Interviewer: The target is an acyl-CoA thioesterase from Halobacteriales.

Target sequence: MPVGRNSAVSFEYTTTVEVRYTDIDTYGHVNNATYATYFEEARIDYLHDVVNCGEALLSGSESGTGMVIANLEVDYIQPVQISDSVAVAVRVPRLGEKSFPFEYEVRTEDGVAATGETTVVTYDRDTESSRPIPEDWRDAITKFEGL

Starting minibinder sequence: PRLLRMRLVVNYDPDTKEVRFRLIVVYEDDDGVERSYTKLDSGWLPEEASDAGEQFFADQVAALMRLVAAQ

Here is the predicted structure of the unmutated complex.
Amino acid sequence: MPVGRNSAVSFEYTTTVEVRYTDIDTYGHVNNATYATYFEEARIDYLHDVVNCGEALLSGSESGTGMVIANLEVDYIQPVQISDSVAVAVRVPRLGEKSFPFEYEVRTEDGVAATGETTVVTYDRDTESSRPIPEDWRDAITKFEGL
Amino acid sequence: PRLLRMRLVVNYDPDTKEVRFRLIVVYEDDDGVERSYTKLDSGWLPEEASDAGEQFFADQVAALMRLVAAQ
Repeated sequence: MPVGRNSAVSFEYTTTVEVRYTDIDTYGHVNNATYATYFEEARIDYLHDVVNCGEALLSGSESGTGMVIANLEVDYIQPVQISDSVAVAVRVPRLGEKSFPFEYEVRTEDGVAATGETTVVTYDRDTESSRPIPEDWRDAITKFEGL
Repeated sequence: PRLLRMRLVVNYDPDTKEVRFRLIVVYEDDDGVERSYTKLDSGWLPEEASDAGEQFFADQVAALMRLVAAQ
């Protein structure tokens, strides 16, 4: 029985993603490269809503705390079509000292279409070096995720 | 054997500013055991290749999934 990844994993945050015409390949499916974009958009929404650190995440900011993606993994399970309603569930299952993973599920009415993980390293934009996760980020994520 | 999923793994090394793409096939063999193998591995590429590499590997996933679905 083909059941998507949904067993004991619990997600408290979900956001809706708009599937755009430009996301669709010539076969009528969401381009697989677009899933990383969906993850990014959902990650930004999570950080805005849970951590309230919106401007720190903006591309082009030259100072303050930033984030670098050191690893991306995507499991493609089934295609997404233009007519599908698409949501992305996002969670942070654990926190390291200077890094933490985001986990994602791309959900449609047909089940889980893809899962993913990004590993984020927090860094100081001025020194261009890794830094500990800011305590206010750590506290907010810990409270929201129940860590 | 039955295809379970395709896995794209992307690593970025901020010291060398290089990116590496791997496409992994995850399948269930005839005995019901989950197995995997690396189908494609770009090796380390300059970070300027990120967009083209991501698109190339995403296209490989789509093509493979369509071939399996047609069977």

Designer: All the structures and outcomes here are computed predictions, not measurements.

Interviewer: The first trial changes binder valine 10 to isoleucine. Does it gain or lose affinity?

Designer: Neither; predicted affinity is conserved. In the binder's first strand, either residue forms a backbone hydrogen bond with target Leu72 and rests against it. The binder's helix picks up contacts elsewhere without evident benefit, so valine stays.

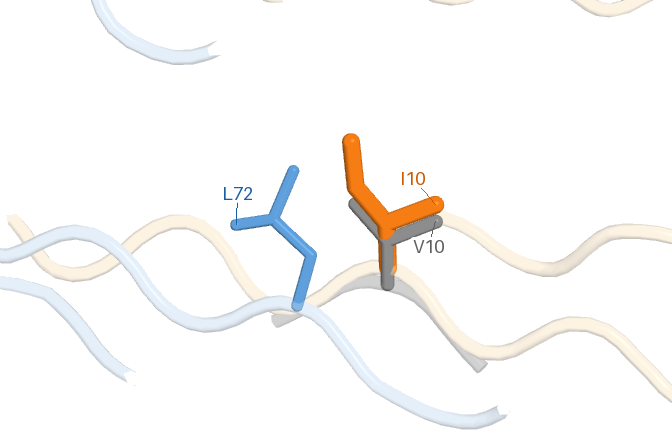
Valine 10 to isoleucine beside target Leu72, with the old side chain gray, the new one orange and target residues blue. In every panel, a dashed line is a polar contact in that particular model; the text goes by what most predictions agree on, which may be fewer bonds.

Interviewer: Is binding preserved with leucine 8 to tryptophan?

Designer: No, predicted binding is reduced. This strand position keeps its backbone bond to target Val74, and the ring reaches target Ala33 and Tyr76. However, binder Tyr12 loses contact with target Val68, and binder Ala58 with target Asn32. The bulk may unsettle the surrounding fit. Leucine stays.

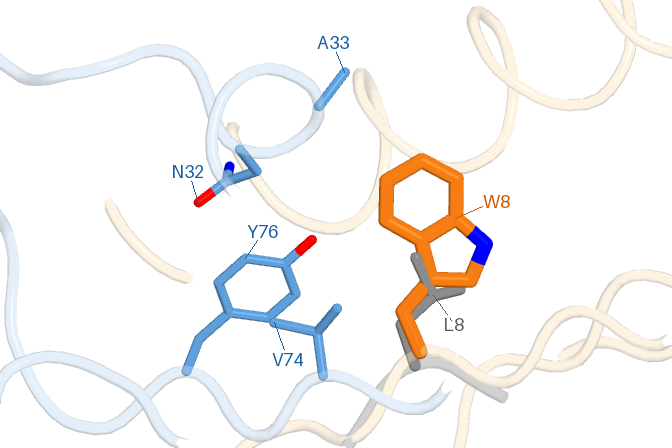
Leucine 8 to tryptophan, with target Asn32, Ala33, Val74 and Tyr76.

Interviewer: Does binding survive alanine 58 to glutamate intact?

Designer: Yes, it is predicted to. Alanine, in the binder's helix, lies against target Asn32 and Ala33. Glutamate keeps only the Ala33 contact, while binder Val61 takes up contact with Asn32, perhaps compensating. The substitution is not carried forward.

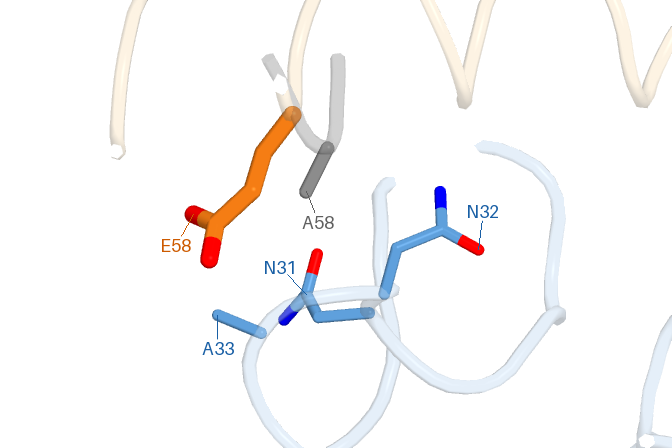
Alanine 58 to glutamate, with target Asn31, Asn32 and Ala33.

Interviewer: Does glutamate 54 to leucine gain or lose affinity?

Designer: It gains a great deal of predicted affinity. Glutamate in this helix position only grazes target Ala33 and Ala36, whereas leucine settles against Ala33. Those alanines offer a charge no partner, so a hydrophobic side chain probably suits them better. Although binder Tyr12 loses its contact with target Val68, this variant becomes the parent sequence for the next trial.

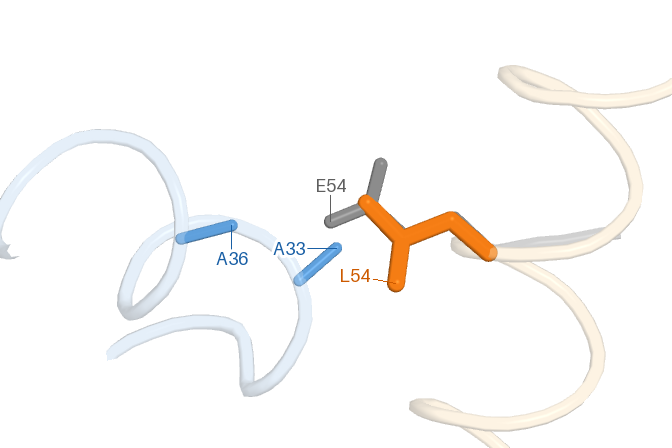
Glutamate 54 to leucine, with target Ala33 and Ala36.

Interviewer: Is binding preserved with proline 14 to methionine?

Designer: Preserved and improved, in the prediction. Proline in this binder loop has no consistent contact with the target. The longer, flexible methionine reaches target Val68, Val121 and Tyr123, and binder Tyr12 regains Val68. Covering that hydrophobic patch plausibly explains the gain. Met14 joins Leu54 in the parent sequence.

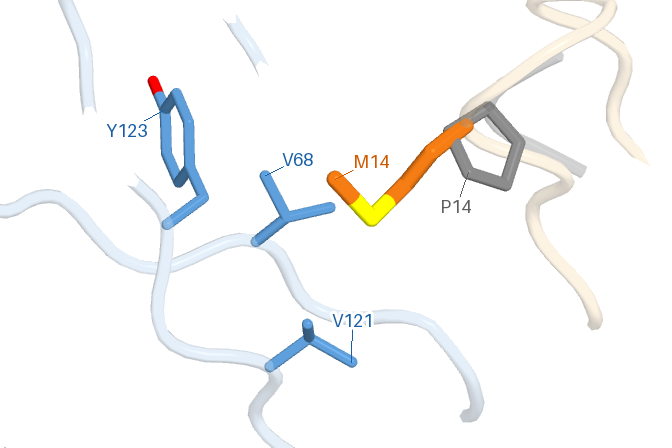
Proline 14 to methionine, with target Val68, Val121 and Tyr123.

Interviewer: Does binding survive leucine 67 to glutamine?

Designer: Yes, modelled binding is intact. Neither side chain engages the target steadily from this helix position. A salt bridge between binder Arg66 and target Asp25 disappears, which suggests that it contributes little. The parent sequence is unchanged.

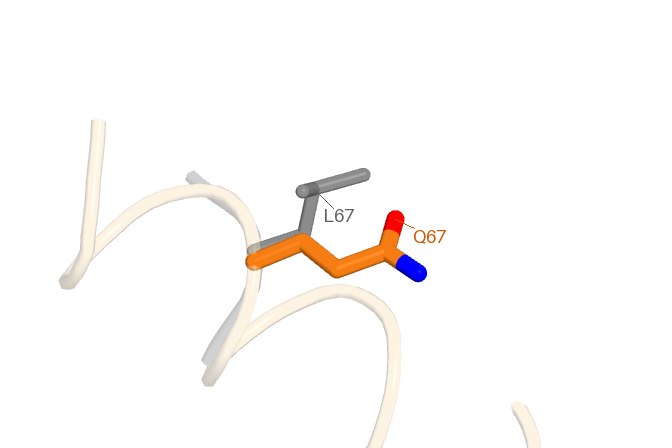
Leucine 67 to glutamine, with no target residue near enough to draw.

Interviewer: Does glutamine 55 to aspartate raise or lower affinity?

Designer: It lowers predicted affinity. Glutamine extends from the binder's helix to hydrogen-bond with target Asn31. Aspartate loses that bond and merely brushes target Ala33. It is probably too short, and it brings a charge near a nonpolar surface. Glutamine stays.

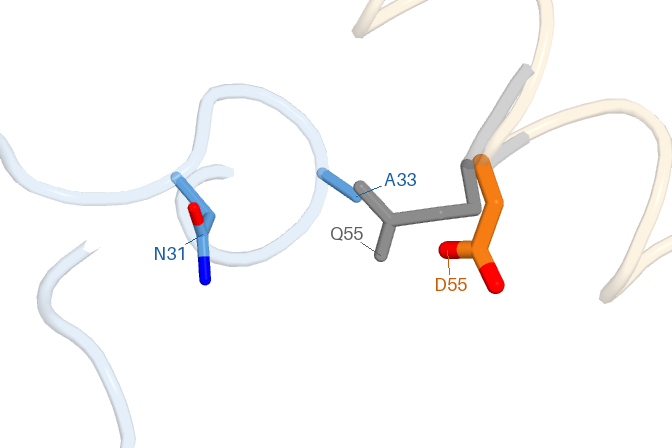
Glutamine 55 to aspartate, with target Asn31 and Ala33.

Interviewer: Is binding preserved with valine 61 to lysine?

Designer: No, it is predicted to fall sharply. Valine, on the helix, sits against target Tyr76. Lysine touches both Tyr76 and target Asn32, but binder Met65 loses its own contact with the tyrosine. A long, charged side chain seems hard to accommodate here, so valine remains.

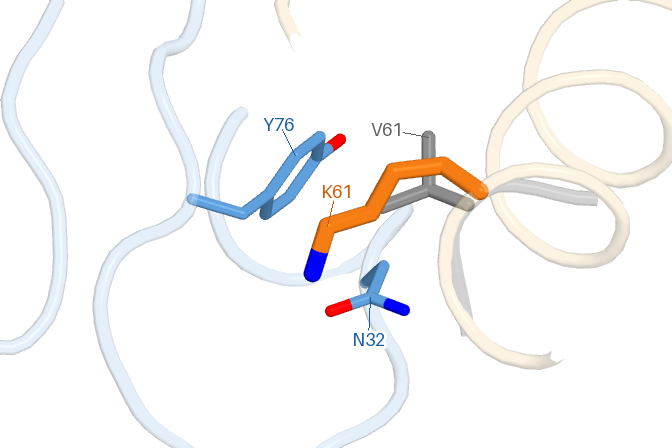
Valine 61 to lysine, with target Asn32 and Tyr76.

Interviewer: Does binding come through leucine 8 to glutamate intact?

Designer: No, computed binding weakens greatly. Glutamate keeps the backbone bond to target Val74 and adds a hydrogen bond to target Tyr76. Yet binder Leu54, Gln55 and Arg66 lose their respective contacts with target Ala33, Asn31 and Asp25. Burying a charge may disturb the helix and cost more than the new bond repays. Leucine is kept.

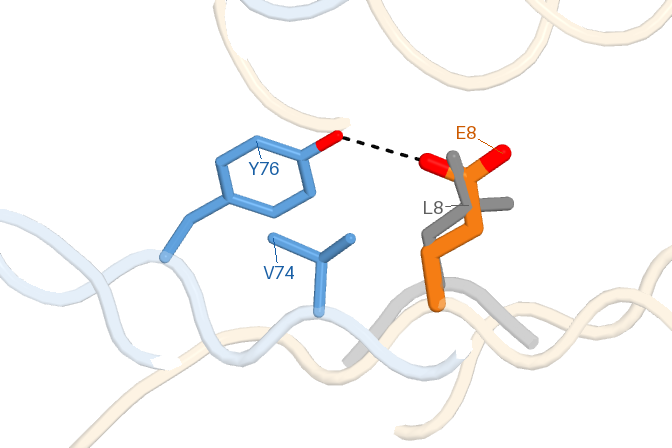
Leucine 8 to glutamate, with target Val74 and Tyr76.

Interviewer: Does arginine 5 to valine gain or lose affinity?

Designer: Neither, according to the prediction. Valine still touches target Asp75 from the strand but cannot form arginine's salt bridge. Binder Arg7 also pairs with that aspartate, which may make the loss tolerable. The parent sequence keeps Arg5.

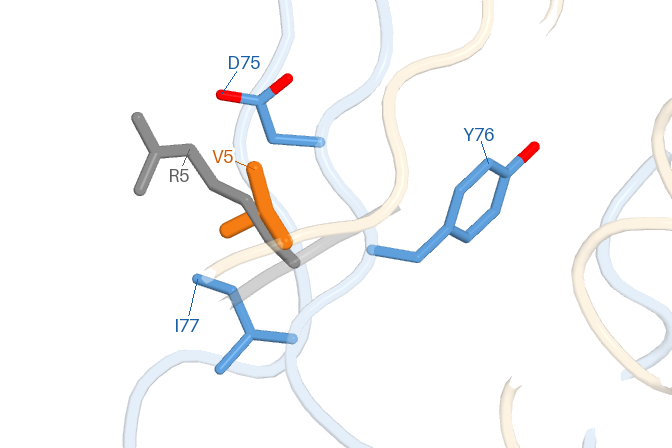
Arginine 5 to valine, with target Asp75, Tyr76 and Ile77.

Interviewer: Is binding preserved with methionine 6 to proline?

Designer: Yes, and it is predicted to improve. Proline lacks an amide hydrogen and often disrupts strands, but its carbonyl can still accept a hydrogen bond. The backbone bond to target Tyr76 persists, and the ring now nestles against that residue. Binder Val61 gains contact with target Asn32, and binder Met65 with target Pro79.

In exchange, binder Val10 loses a backbone hydrogen bond to target Asn71, binder Met14 leaves target Val121, and binder Arg66 loses its salt bridge. A closer fit and stiffer backbone may outweigh those losses. Pro6 enters the parent sequence.

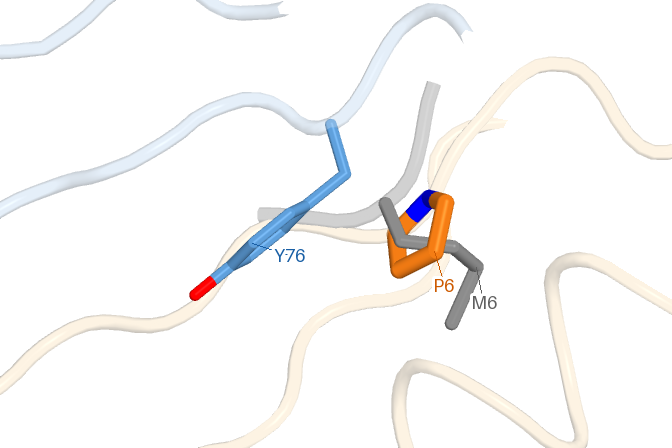
Methionine 6 to proline, with target Tyr76.

Interviewer: Does binding survive valine 61 to histidine intact?

Designer: No, predicted binding is far weaker. Both residues touch target Asn32 and Tyr76, but binder Ala58 loses a backbone hydrogen bond to Asn32. The contacts alone hardly explain so large a drop. Together with lysine, it suggests that this site resists larger, more polar side chains. Valine stays.

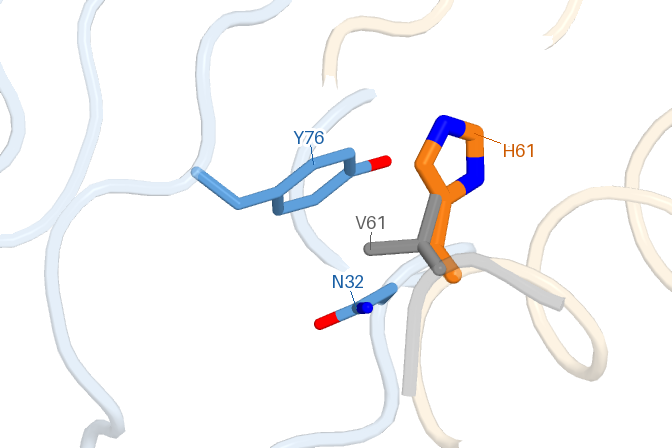
Valine 61 to histidine, with target Asn32 and Tyr76.

Interviewer: In the current parent sequence, does valine 10 to isoleucine gain or lose affinity?

Designer: Predicted affinity is again conserved. The backbone bond and side-chain contact with target Leu72 are unchanged, so the extra carbon appears to add nothing useful. Valine is retained.

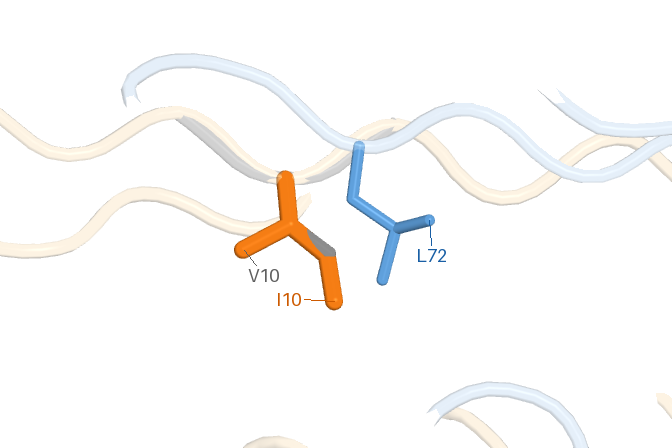
Valine 10 to isoleucine in the updated parent sequence, with target Leu72.

Interviewer: Is binding preserved with arginine 66 to methionine?

Designer: Yes, modelled binding is essentially preserved. Arginine leans on target Tyr27 from the helix, while methionine finds no lasting contact. That interaction therefore looks dispensable, but with nothing gained, arginine stays.

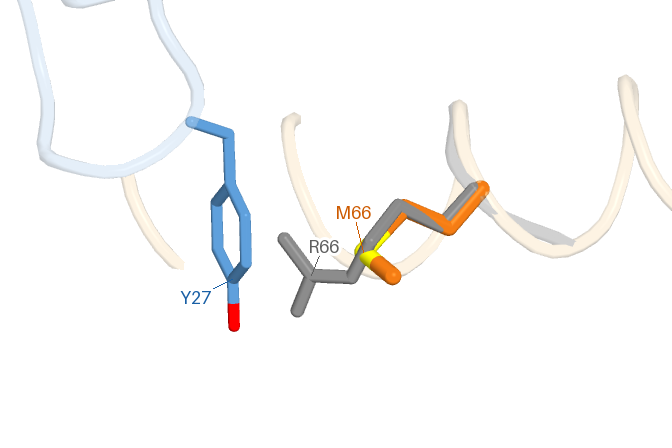
Arginine 66 to methionine, with target Tyr27.

Interviewer: Does binding survive tyrosine 12 to isoleucine?

Designer: Yes, it is expected to remain intact. Both strand residues touch target Ala70 and bond to its backbone. Isoleucine trades target Val68 for Ile69, while binder Val10 and Met14 recover their contacts with target Asn71 and Val121, respectively. The changes seem to balance, and tyrosine stays.

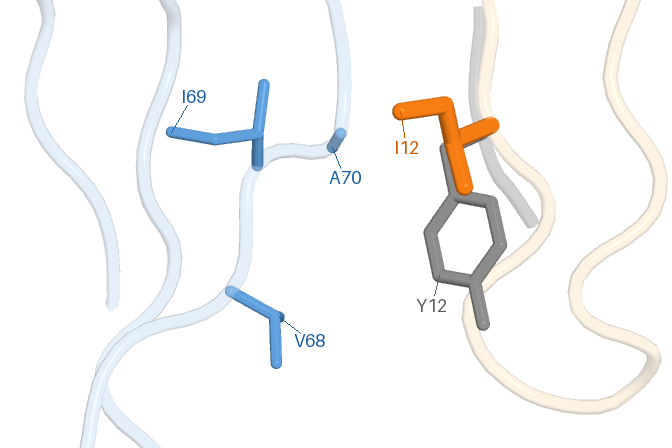
Tyrosine 12 to isoleucine, with target Val68, Ile69 and Ala70.

Interviewer: Does leucine 8 to alanine gain or lose affinity?

Designer: It loses predicted affinity. Alanine keeps the backbone bond to target Val74 and even touches target Tyr76, so the contacts don't explain the loss. Since tryptophan and glutamate also fare worse, leucine may supply the right hydrophobic volume to support the binder's strand and helix. It stays.

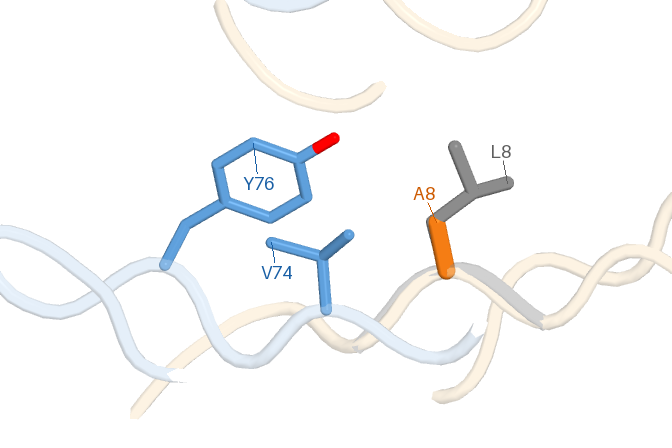
Leucine 8 to alanine, with target Val74 and Tyr76.

Interviewer: Which design ranks best overall?

Designer: The one combining glutamate 54 to leucine, proline 14 to methionine and methionine 6 to proline. It is predicted to bind far better than the start, with a confidently modelled interface.

Final sequence: PRLLRPRLVVNYDMDTKEVRFRLIVVYEDDDGVERSYTKLDSGWLPEEASDAGLQFFADQVAALMRLVAAQ

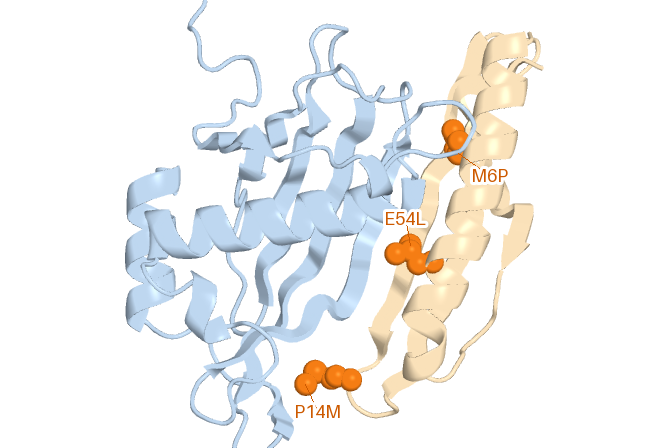
The whole final complex, with the target pale blue, the binder pale orange and the side chains that differ from the start as orange spheres.

Interviewer: What does this target want from a binder?

Designer: The predictions favor a strand paired with the target's own, with backbone bonds from binder positions 6, 8, 10 and 12 to target Tyr76, Val74, Leu72 and Ala70. They prefer proline at 6 and leucine at 8, and accept valine or isoleucine at 10 and tyrosine or isoleucine at 12. Beyond the strand, they favor a hydrophobic residue such as methionine at 14, reaching target Val68 and Tyr123.

On the binder's helix, they favor leucine at 54 against target Ala33, glutamine at 55 to bond with target Asn31, and a compact valine at 61 against target Tyr76. Binder positions 5, 58, 66 and 67 tolerate the substitutions tried, and the salt bridges from 5 and 66 seem to matter little.

The predictions argue against a much larger, smaller or charged residue at binder position 8, a short acid at 55, and large polar side chains at 61. Well-fitted hydrophobic side chains appear to bring the gains, and an added contact alone is no assurance of one.